# Substitutions in an antibody Fv against a VOC family protein

The target was a VOC family protein from Alphaproteobacteria.

Target sequence (residues named without a prefix): MDPVFHLSLSVSDLTRTRRFYEDMLGARAGRVTDHWVDLWLFGAQVTVYQRPAAVVPSPFREAQHSGATLDWDVWAGLADRLVSTGCEFRLRPTIDDAKGQAKMMLADPDGYLVEIKAYADPSLLQRPAS

Starting Fv (heavy chain H: and light chain L:, each numbered sequentially): VH: QITLKESGPTLVKPTQTLTLTCTFSGFSLSLRGSGMSWIRQPPGKALEWLASIDYADKKNNNPSLKSRLTVTKDTSKNQVVLTMTNMDPVDTATYYCARILSGSKLLGGFDVWGQGTLVTVSS VL: DIQMTQSPSSLSTSVGDRVTITCRASQGIDLKLAWYQQKPGKAPKLLIYAANLLQSGVASRFSGSGSGTDFTFTISSLQPEDVATYFCQQSENNLWTFGQGTKLEIK

Predicted complex (target, then binder):
């Protein structure tokens, strides 16, 4: 079995968190319970636990982010959809010509940051050789 | 720094074929999401989009002119070429090439323009 | 084909005034609208994309609003260097159509 990256987050409200990741970012639920849910997001497994008292406080959660680098056309389609829904952004969708990057940043309902970017030249990702 | 420059004849007789070249630097048309368009502006009138070609060689022509227009690219020379057949005095305009760097319709503004070249069609 | 209609066709006002220009699309285009500035003898300059997002390097006195069919472009405090023609452009259907423009002058 190929490895699957796993991330765990403590969130204040599962219903609100699921709506953000599933409806806005296209995550799909795996196992679902009353107290935690597996969300499959960008090929990774993100388990969210309803633990309001364990939500990482600001500024500590603002010092980090999760995210993905997408194919340019996939990024563009997602950006179009998010803007059309009236989504609030930490960083609105923008193109940085000097870096050949497109990027945007969202905060989930508990303030966890998600950065989504693309490179016009995919080689700029600098993926290690296999 | 990204630059675009149009070149070609400035005077064309009716019925002749116009060929314009856009030479660009500071980016590559092989970049994903990149595209180039030809846009014209008759004196004192609105801009009119003519044709486009993108990094994947996808081509689109303005339907009102589609049989008259051909757009091609030569990535080794950083050039995009417009050919427009059967020129008429109503085609007198400033012709621009312009870049769009987006696979997104929302982000689909023309962010870099050439300075334009005036093409006059008269006998 | 989506037609773009601007109002007014020309406008003369004073430095420091608020300027408002409108653009109407013949069909709904969501937020798929851009605004340009064009000075005499020059190529257009992109100011606003996605109806209300400011292009990098553009002064904050420029703004846009609206969605669907009705869009507004605003200069909050007109400066002398803002004398130009302004026009909108839709991007909904890859047939990029432009408004006829609004010529802005200072009295």
């Amino acid at each position: 079995m190929d490895p699957v990256f796993h991330l765990s987050l403590s969130v204040s409200d599962l219903t609100r968190t699921r709506r953000f990741y599933e409806d806005m970012l296209g995550a799909r639920a795996g196992r679902v319970t009353d107290h935690w849910v597996d969300l499959w997001l960008f090929g990774a497994q993100v388990t969210v636990y309803q633990r309001p008292a364990a939500v990482v406080p600001s500024p500590f959660r603002e010092a980090q982010h999760s995210g993905a680098t997408l194919d340019w056309d996939v990024w563009a389609g997602l950006a179009d959809r998010l803007v059309s829904t009236g989504c609030e952004f930490r960083l609105r969708p923008t193109i940085d010509d000097a870096k050949g990057q497109a990027k945007m940043m969202l905060a989930d309902p508990d303030g966890y940051l998600v950065e989504i970017k693309a490179y016009a030249d995919p080689s700029l990702l600098q993926r290690p050789a296999s | 720094q990204i630059t675009l420059k149009e070149s070609g004849p400035t005077l064309v007789k009716p019925t002749q074929t116009l060929t314009l070249t856009c030479t660009f630097s500071g980016f590559s048309l092989s970049l994903r999401g990149s595209g180039m368009s030809w846009i014209r502006q008759p004196p004192g009138k609105a801009l009119e989009w003519l044709a486009s070609i993108d990094y994947a060689d996808k081509k689109n022509n303005n339907p009102s002119l589609k049989s008259r227009l051909t757009v091609t690219k030569d990535t080794s020379k950083n050039q995009v070429v417009l050919t427009m057949t059967n020129m008429d005095p109503v085609d007198t305009a400033t012709y621009y090439c312009a870049r769009i760097l987006s696979g997104s319709k929302l982000l689909g503004g023309f962010d870099v323009w050439g300075q334009g070249t005036l093409v006059t069609v008269s006998s | 084909d989506i037609q773009m209609t601007q109002s007014p066709s020309s406008l003369s006002t004073s430095v420091g005034d608020r300027v408002t220009i409108t653009c109407r699309a013949s069909q709904g285009i969501d937020l798929k609208l851009a605004w340009y500035q064009q000075k005499p003898g020059k190529a257009p300059k992109l100011l606003i994309y996605a109806a209300n997002l400011l292009q990098s390097g553009v002064a904050s006195r420029f703004s846009g609003s609206g969605s669907g069919t009705d869009f507004t472009f605003t200069i909050s405090s007109l400066q002398p260097e803002d004398v130009a023609t302004y026009f909108c452009q839709q991007s909904e259907n890859n047939l990029w159509t432009f408004g006829q423009g609004t010529k802005l002058e200072i009295k």

All structures and binding effects were computed predictions, and none was measured.

## 1. H:Arg99Leu

Binding after H:Arg99Leu was predicted to be weaker than for the starting design, which remained the running best. In CDR-H3, the arginine had formed a salt bridge with target Asp97. Leucine cannot pair with that charge, a likely reason for the decline, although the mutant could not be placed reliably on the target.

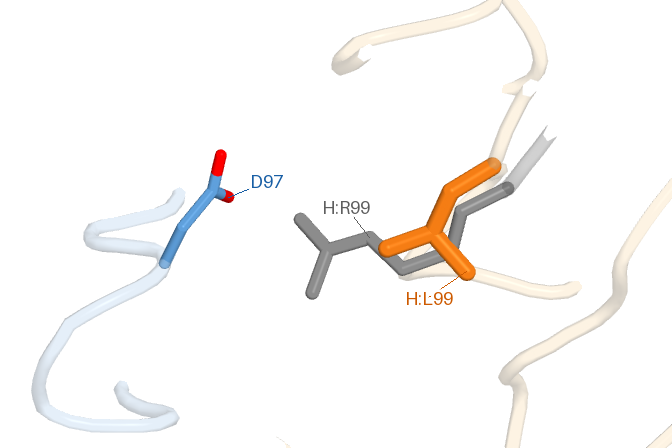
H:Arg99Leu beside target Asp97, with the old side chain gray, the new one orange and target residues blue. Each close-up shows one of several predicted models, with close polar atoms joined by dashes; some don't hold up in repeat predictions, and the text doesn't count them.

## 2. H:Ser104His

The binder with H:Ser104His was a weaker predicted hit than the running best. This CDR-H3 serine had rested against target Ala76 and hydrogen-bonded to Asp80. Histidine gave no dependable model, but its ring may have been too bulky to replace a small hydroxyl.

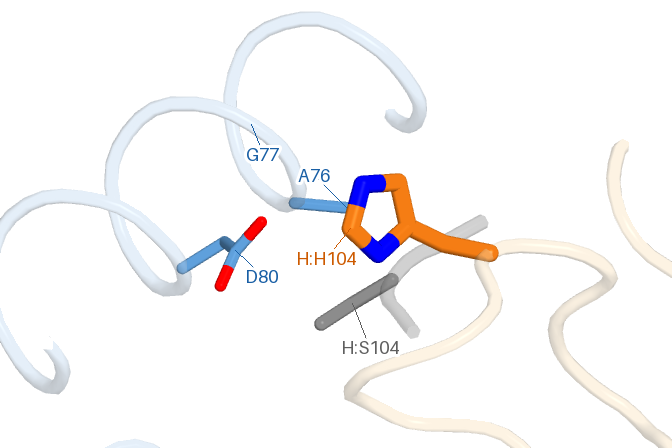
H:Ser104His with target Ala76, Gly77 and Asp80.

## 3. H:Ser104Arg

Taken alone, H:Ser104Arg was expected to bind less tightly than the running best. Arginine could in principle pair with target Asp80, yet no clear binding arrangement emerged. Complementary charge apparently could not replace the serine's compact fit.

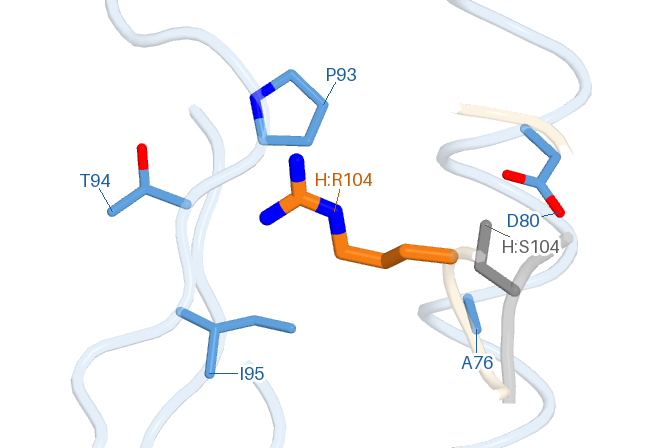
H:Ser104Arg near target Ala76, Asp80 and Pro93 to Ile95.

## 4. H:Leu101Ile

Predicted binding after H:Leu101Ile was about the same, and leucine was retained. In CDR-H3, leucine had touched target Trp72 and Ile95, whereas isoleucine reached only Ile95. The contact from this position to Trp72 therefore seemed dispensable.

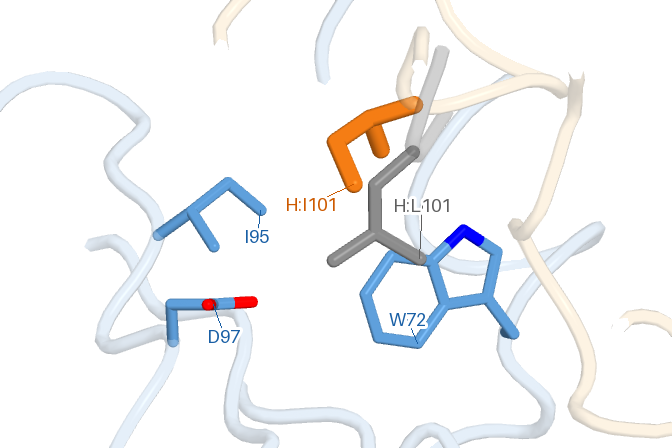
H:Leu101Ile with target Trp72, Ile95 and Asp97.

## 5. H:Arg32Lys

H:Arg32Lys gave a weaker computed hit than the running best. The CDR-H1 arginine had lain against target Trp72, Ala120 and Pro122, with a hydrogen bond between its backbone and that of Ala120. Lysine kept the charge but left the pose uncertain, suggesting that arginine's shape mattered in this setting.

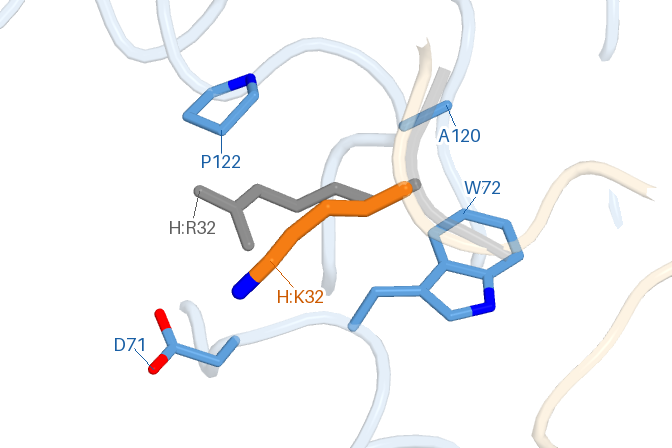
H:Arg32Lys near target Asp71, Trp72, Ala120 and Pro122.

## 6. H:Gly33Tyr and H:Leu106Gln

Together, H:Gly33Tyr and H:Leu106Gln were expected to loosen binding. The CDR-H1 glycine had only grazed target Trp72, while the CDR-H3 leucine had packed against Asp80 and Val83 and hydrogen-bonded to Asp80 through its backbone. No trustworthy complex was obtained. Crowding by tyrosine or lost hydrophobic packing could have been responsible, and the pair did not separate these possibilities.

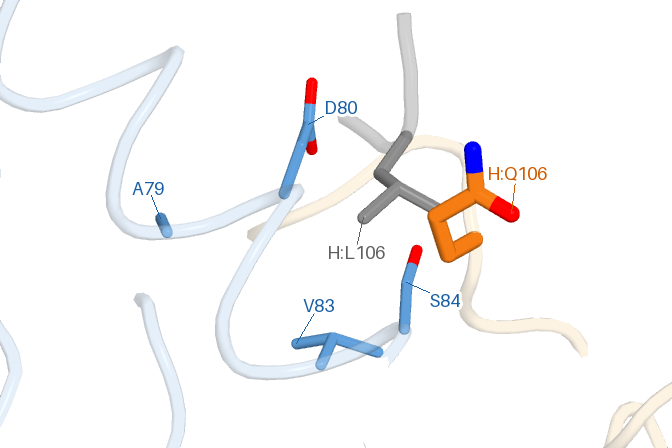
H:Leu106Gln with target Ala79, Asp80, Val83 and Ser84.

## 7. H:Gly103Leu

Binding after H:Gly103Leu was predicted to be far stronger, and this mutant became the running best. The CDR-H3 glycine had merely brushed target Trp72, Asp73 and Ala76. Leucine nestled against Trp72, Trp75, Thr94 and Ile95, probably filling a largely hydrophobic space between helix and strand.

The pose also shifted. H:Leu31 reached Ile95, H:Arg32 formed a salt bridge with Asp73, and L:Tyr49 hydrogen-bonded to Arg92. In exchange, H:Arg32 lost its backbone bond to Ala120 and its contact with Pro122, and H:Leu106 left Val83.

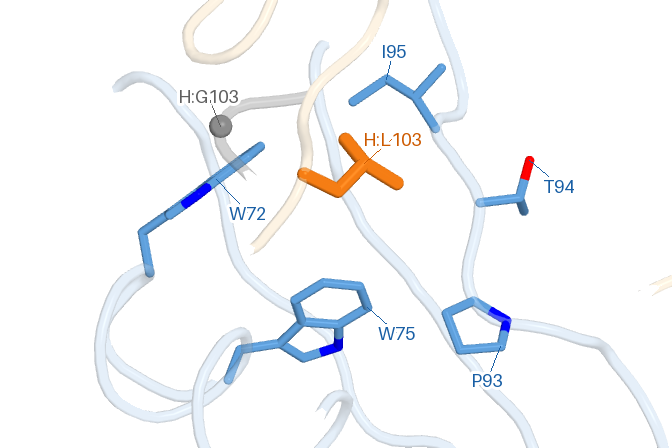
H:Gly103Leu with target Trp72, Trp75 and Pro93 to Ile95, the old binder laid onto the new pose.

## 8. H:Ile100Leu and L:Trp96Phe

The binder with H:Ile100Leu and L:Trp96Phe was a stronger predicted hit, and both substitutions were carried forward. Neither position, in CDR-H3 and CDR-L3 respectively, touched the target consistently before or after. Elsewhere, L:Leu53 gained packing against target Arg92, while L:Tyr49 and the L:Leu54 backbone lost hydrogen bonds to it. These contacts did not clearly explain the gain, and neither substitution could be credited alone.

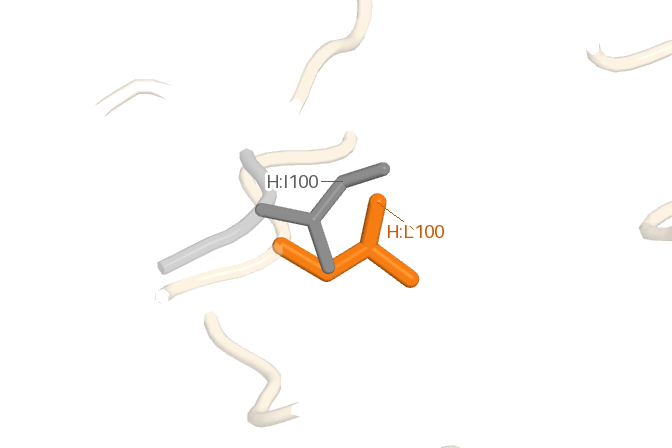
H:Ile100Leu, with no target residue close enough to draw.

## 9. H:Arg32Lys and H:Ser104Tyr

The mutant combining H:Arg32Lys and H:Ser104Tyr was expected to bind far less tightly than the running best. Lysine kept the contact with target Trp72 and the Asp73 salt bridge but lost Ala120. Tyrosine lay against Ala76 and Asp80 without serine's hydrogen bond, and H:Leu107 lost contact with Pro93. Earlier results at H:Ser104 made tyrosine a plausible cause, though it was not tested alone.

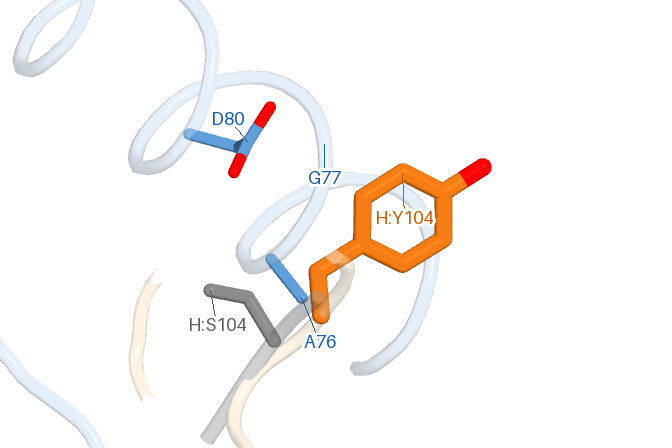
H:Ser104Tyr beside target Ala76, Gly77 and Asp80.

## 10. H:Gly109Met

Computed binding after H:Gly109Met was stronger, making this mutant the running best. Neither glycine nor methionine made lasting contact with the target from this CDR-H3 position, but the L:Leu54 backbone regained its hydrogen bond to target Arg92. Methionine may have acted indirectly by steadying the loop, although the contacts did not establish this.

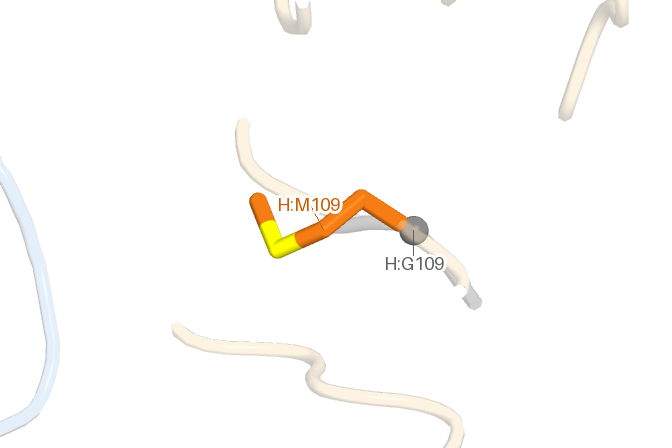
H:Gly109Met, with no target residue near enough to show.

## 11. L:Asn94Leu

The binder with L:Asn94Leu was predicted to be comparable to the running best and was not kept. Neither residue engaged the target steadily from this CDR-L3 position, which probably explained why polarity made little difference.

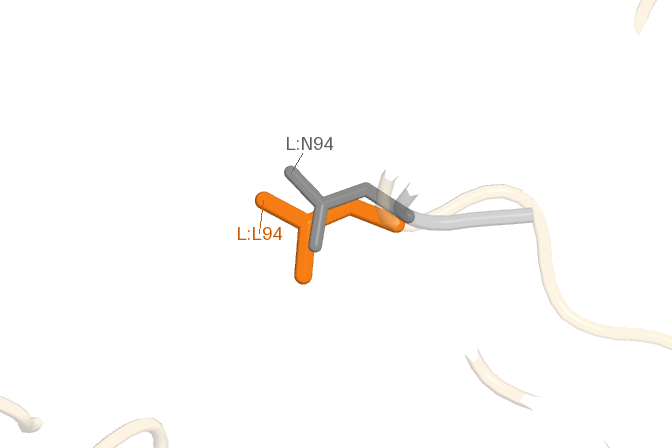
L:Asn94Leu, with no target residue within drawing range.

## 12. H:Arg32Asn

Taken alone, H:Arg32Asn was expected to bind about as tightly as the running best, so arginine stayed. Asparagine preserved packing against target Trp72 and Ala120, trading the Asp73 salt bridge for hydrogen bonds to the Ala120 backbone. H:Ile2 also replaced H:Phe27 against Asp97. The salt bridge thus appeared replaceable.

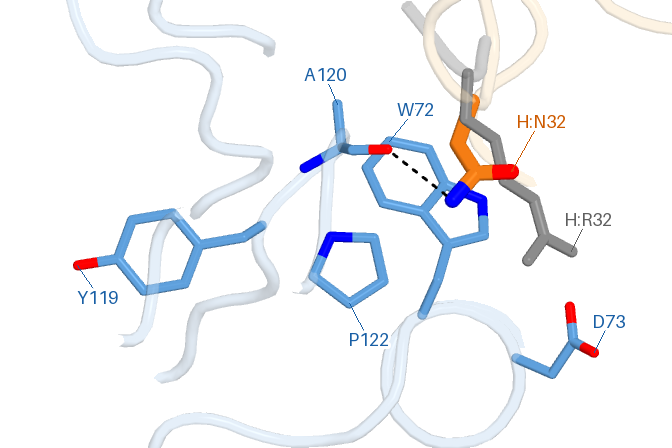
H:Arg32Asn with target Trp72, Asp73, Tyr119, Ala120 and Pro122.

## 13. H:Arg32Met and L:Leu54Glu

Modelled binding after H:Arg32Met and L:Leu54Glu was about the same, and neither was adopted. Methionine still touched target Trp72 and Ala120, without the salt bridge. In CDR-L2, glutamate kept leucine's hydrogen bond to Arg92, presumably because it came from the backbone, which both residues share.

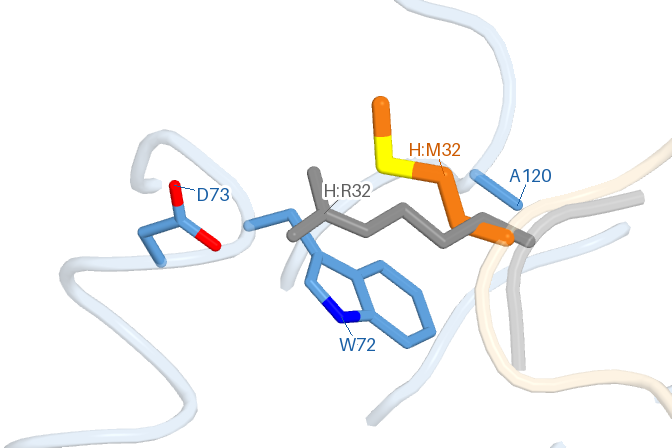
H:Arg32Met beside target Trp72, Asp73 and Ala120.

## 14. H:Ser104Trp

H:Ser104Trp gave a far weaker predicted hit than the running best. Tryptophan spread across target Trp75, Ala76, Asp80 and Pro93 but lacked serine's hydrogen bond to Asp80. H:Leu106 regained Val83, while H:Phe27 left Asp97 and both H:Leu31 and H:Arg32 left Ala120. Broader local packing seemingly could not repay a lost hydrogen bond and a disturbed CDR-H1.

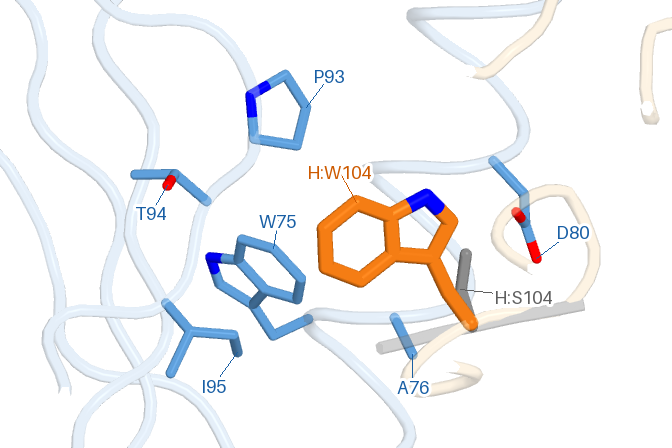
H:Ser104Trp with target Trp75, Ala76, Asp80 and Pro93 to Ile95.

## 15. H:Leu107Tyr and L:Tyr49Ser

Together, H:Leu107Tyr and L:Tyr49Ser were expected to weaken binding. The new CDR-H3 tyrosine kept leucine's contact with target Pro93 and added Val83. In the light framework, serine hydrogen-bonded to Arg92, whereas L:Tyr49 had bonded to the Pro93 backbone. H:Leu106 and L:Leu53 also reached Val83, and the backbone bond to Arg92 passed from L:Leu54 to L:Leu53. Losing the bond to Pro93 may have outweighed the additions, but either substitution could have been responsible.

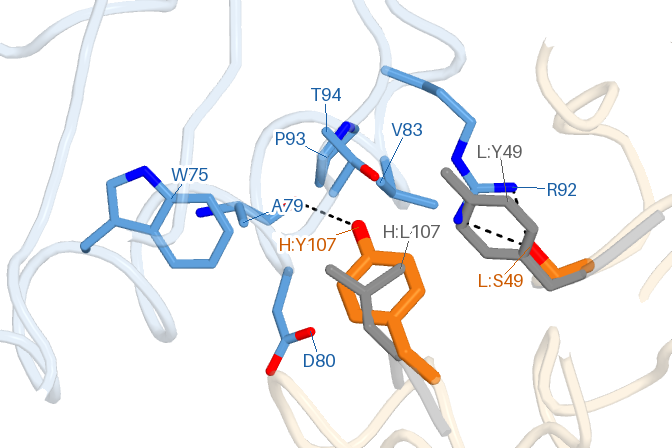
H:Leu107Tyr and L:Tyr49Ser among target residues including Val83, Arg92 and Pro93.

## 16. H:Arg32Lys

Binding after H:Arg32Lys was predicted to be about the same, leaving the running best unchanged. Lysine reproduced arginine's packing against target Trp72 and Ala120 and its salt bridge with Asp73. The contrast with mutant 5 suggested that tolerance depended on the surrounding design and its pose. The result also pointed toward H:Ser104Tyr as the problem in mutant 9, although that design lacked H:Gly109Met.

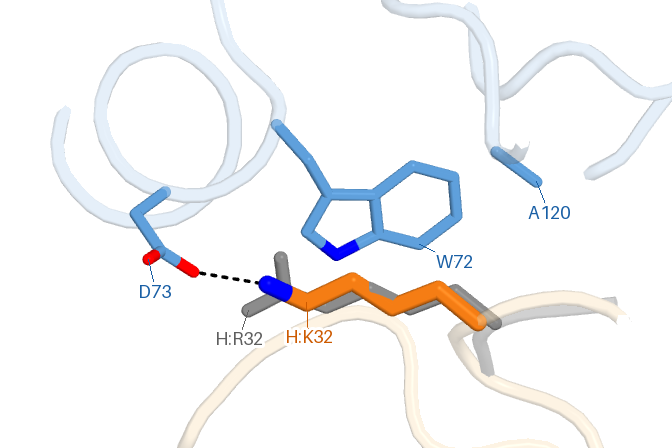
H:Arg32Lys with target Trp72, Asp73 and Ala120.

## 17. H:Arg32Gly and L:Leu53Val

The binder with H:Arg32Gly and L:Leu53Val was a far weaker computed hit and was not kept. Glycine removed the side chain that had met target Trp72, Asp73 and Ala120, while valine shortened a CDR-L2 residue that had rested against Phe89. Either loss could have mattered, and there was no reliable model of the complex to inspect.

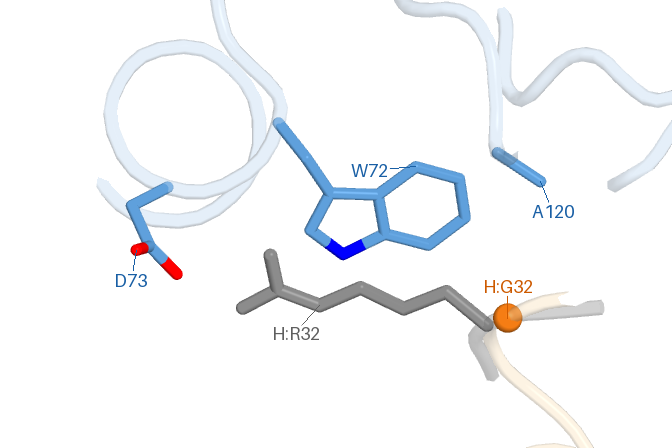
H:Arg32Gly near target Trp72, Asp73 and Ala120, the mutant laid onto the earlier design's pose.

## The overall best design

Mutant 10 was the overall best, with far stronger predicted binding than the start and a confidently modelled interface. It carried H:Ile100Leu, H:Gly103Leu, H:Gly109Met and L:Trp96Phe.

Final sequence: VH: QITLKESGPTLVKPTQTLTLTCTFSGFSLSLRGSGMSWIRQPPGKALEWLASIDYADKKNNNPSLKSRLTVTKDTSKNQVVLTMTNMDPVDTATYYCARLLSLSKLLGMFDVWGQGTLVTVSS VL: DIQMTQSPSSLSTSVGDRVTITCRASQGIDLKLAWYQQKPGKAPKLLIYAANLLQSGVASRFSGSGSGTDFTFTISSLQPEDVATYFCQQSENNLFTFGQGTKLEIK

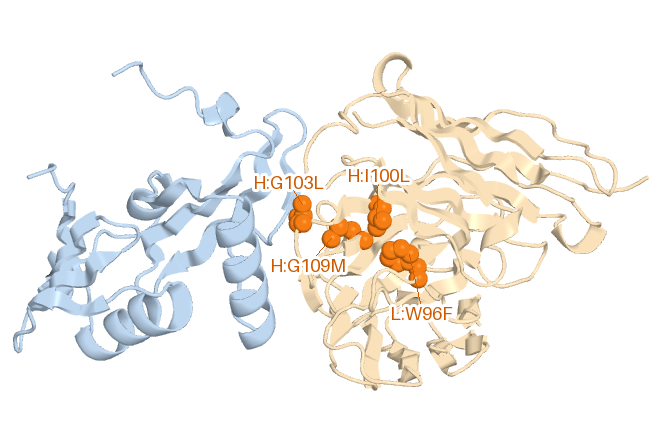
The final complex, with the target pale blue, the binder pale orange and side chains that differ from the start as orange spheres.

## What this target wants from a binder

The predictions favored an interface centered on CDR-H3, with hydrophobic H:Leu103 against target Trp72, Trp75, Thr94 and Ile95, and leucine or isoleucine at H:101 beside Ile95. Around that core, they favored partners for the target's acidic groups: positively charged H:Arg99 for Asp97, and small, polar H:Ser104 for Asp80, supported by the backbones of H:Lys105 and H:Leu106.

At H:32, packing against Trp72 and Ala120 seemed more important than charge in the final background. The best model also placed H:Leu107 and L:Tyr49 at Pro93 and L:Leu53 at Phe89, though these positions were changed only in paired substitutions. Away from direct contact, the predictions favored H:Met109 and the combination of H:Leu100 with L:Phe96.

They disfavored bulky residues at H:104, leucine at H:99, and shortening H:32 and L:53 together. Extra packing did not improve predicted binding in the mutants that gave up the hydrogen bond from H:Ser104 to Asp80 or from L:Tyr49 to Pro93.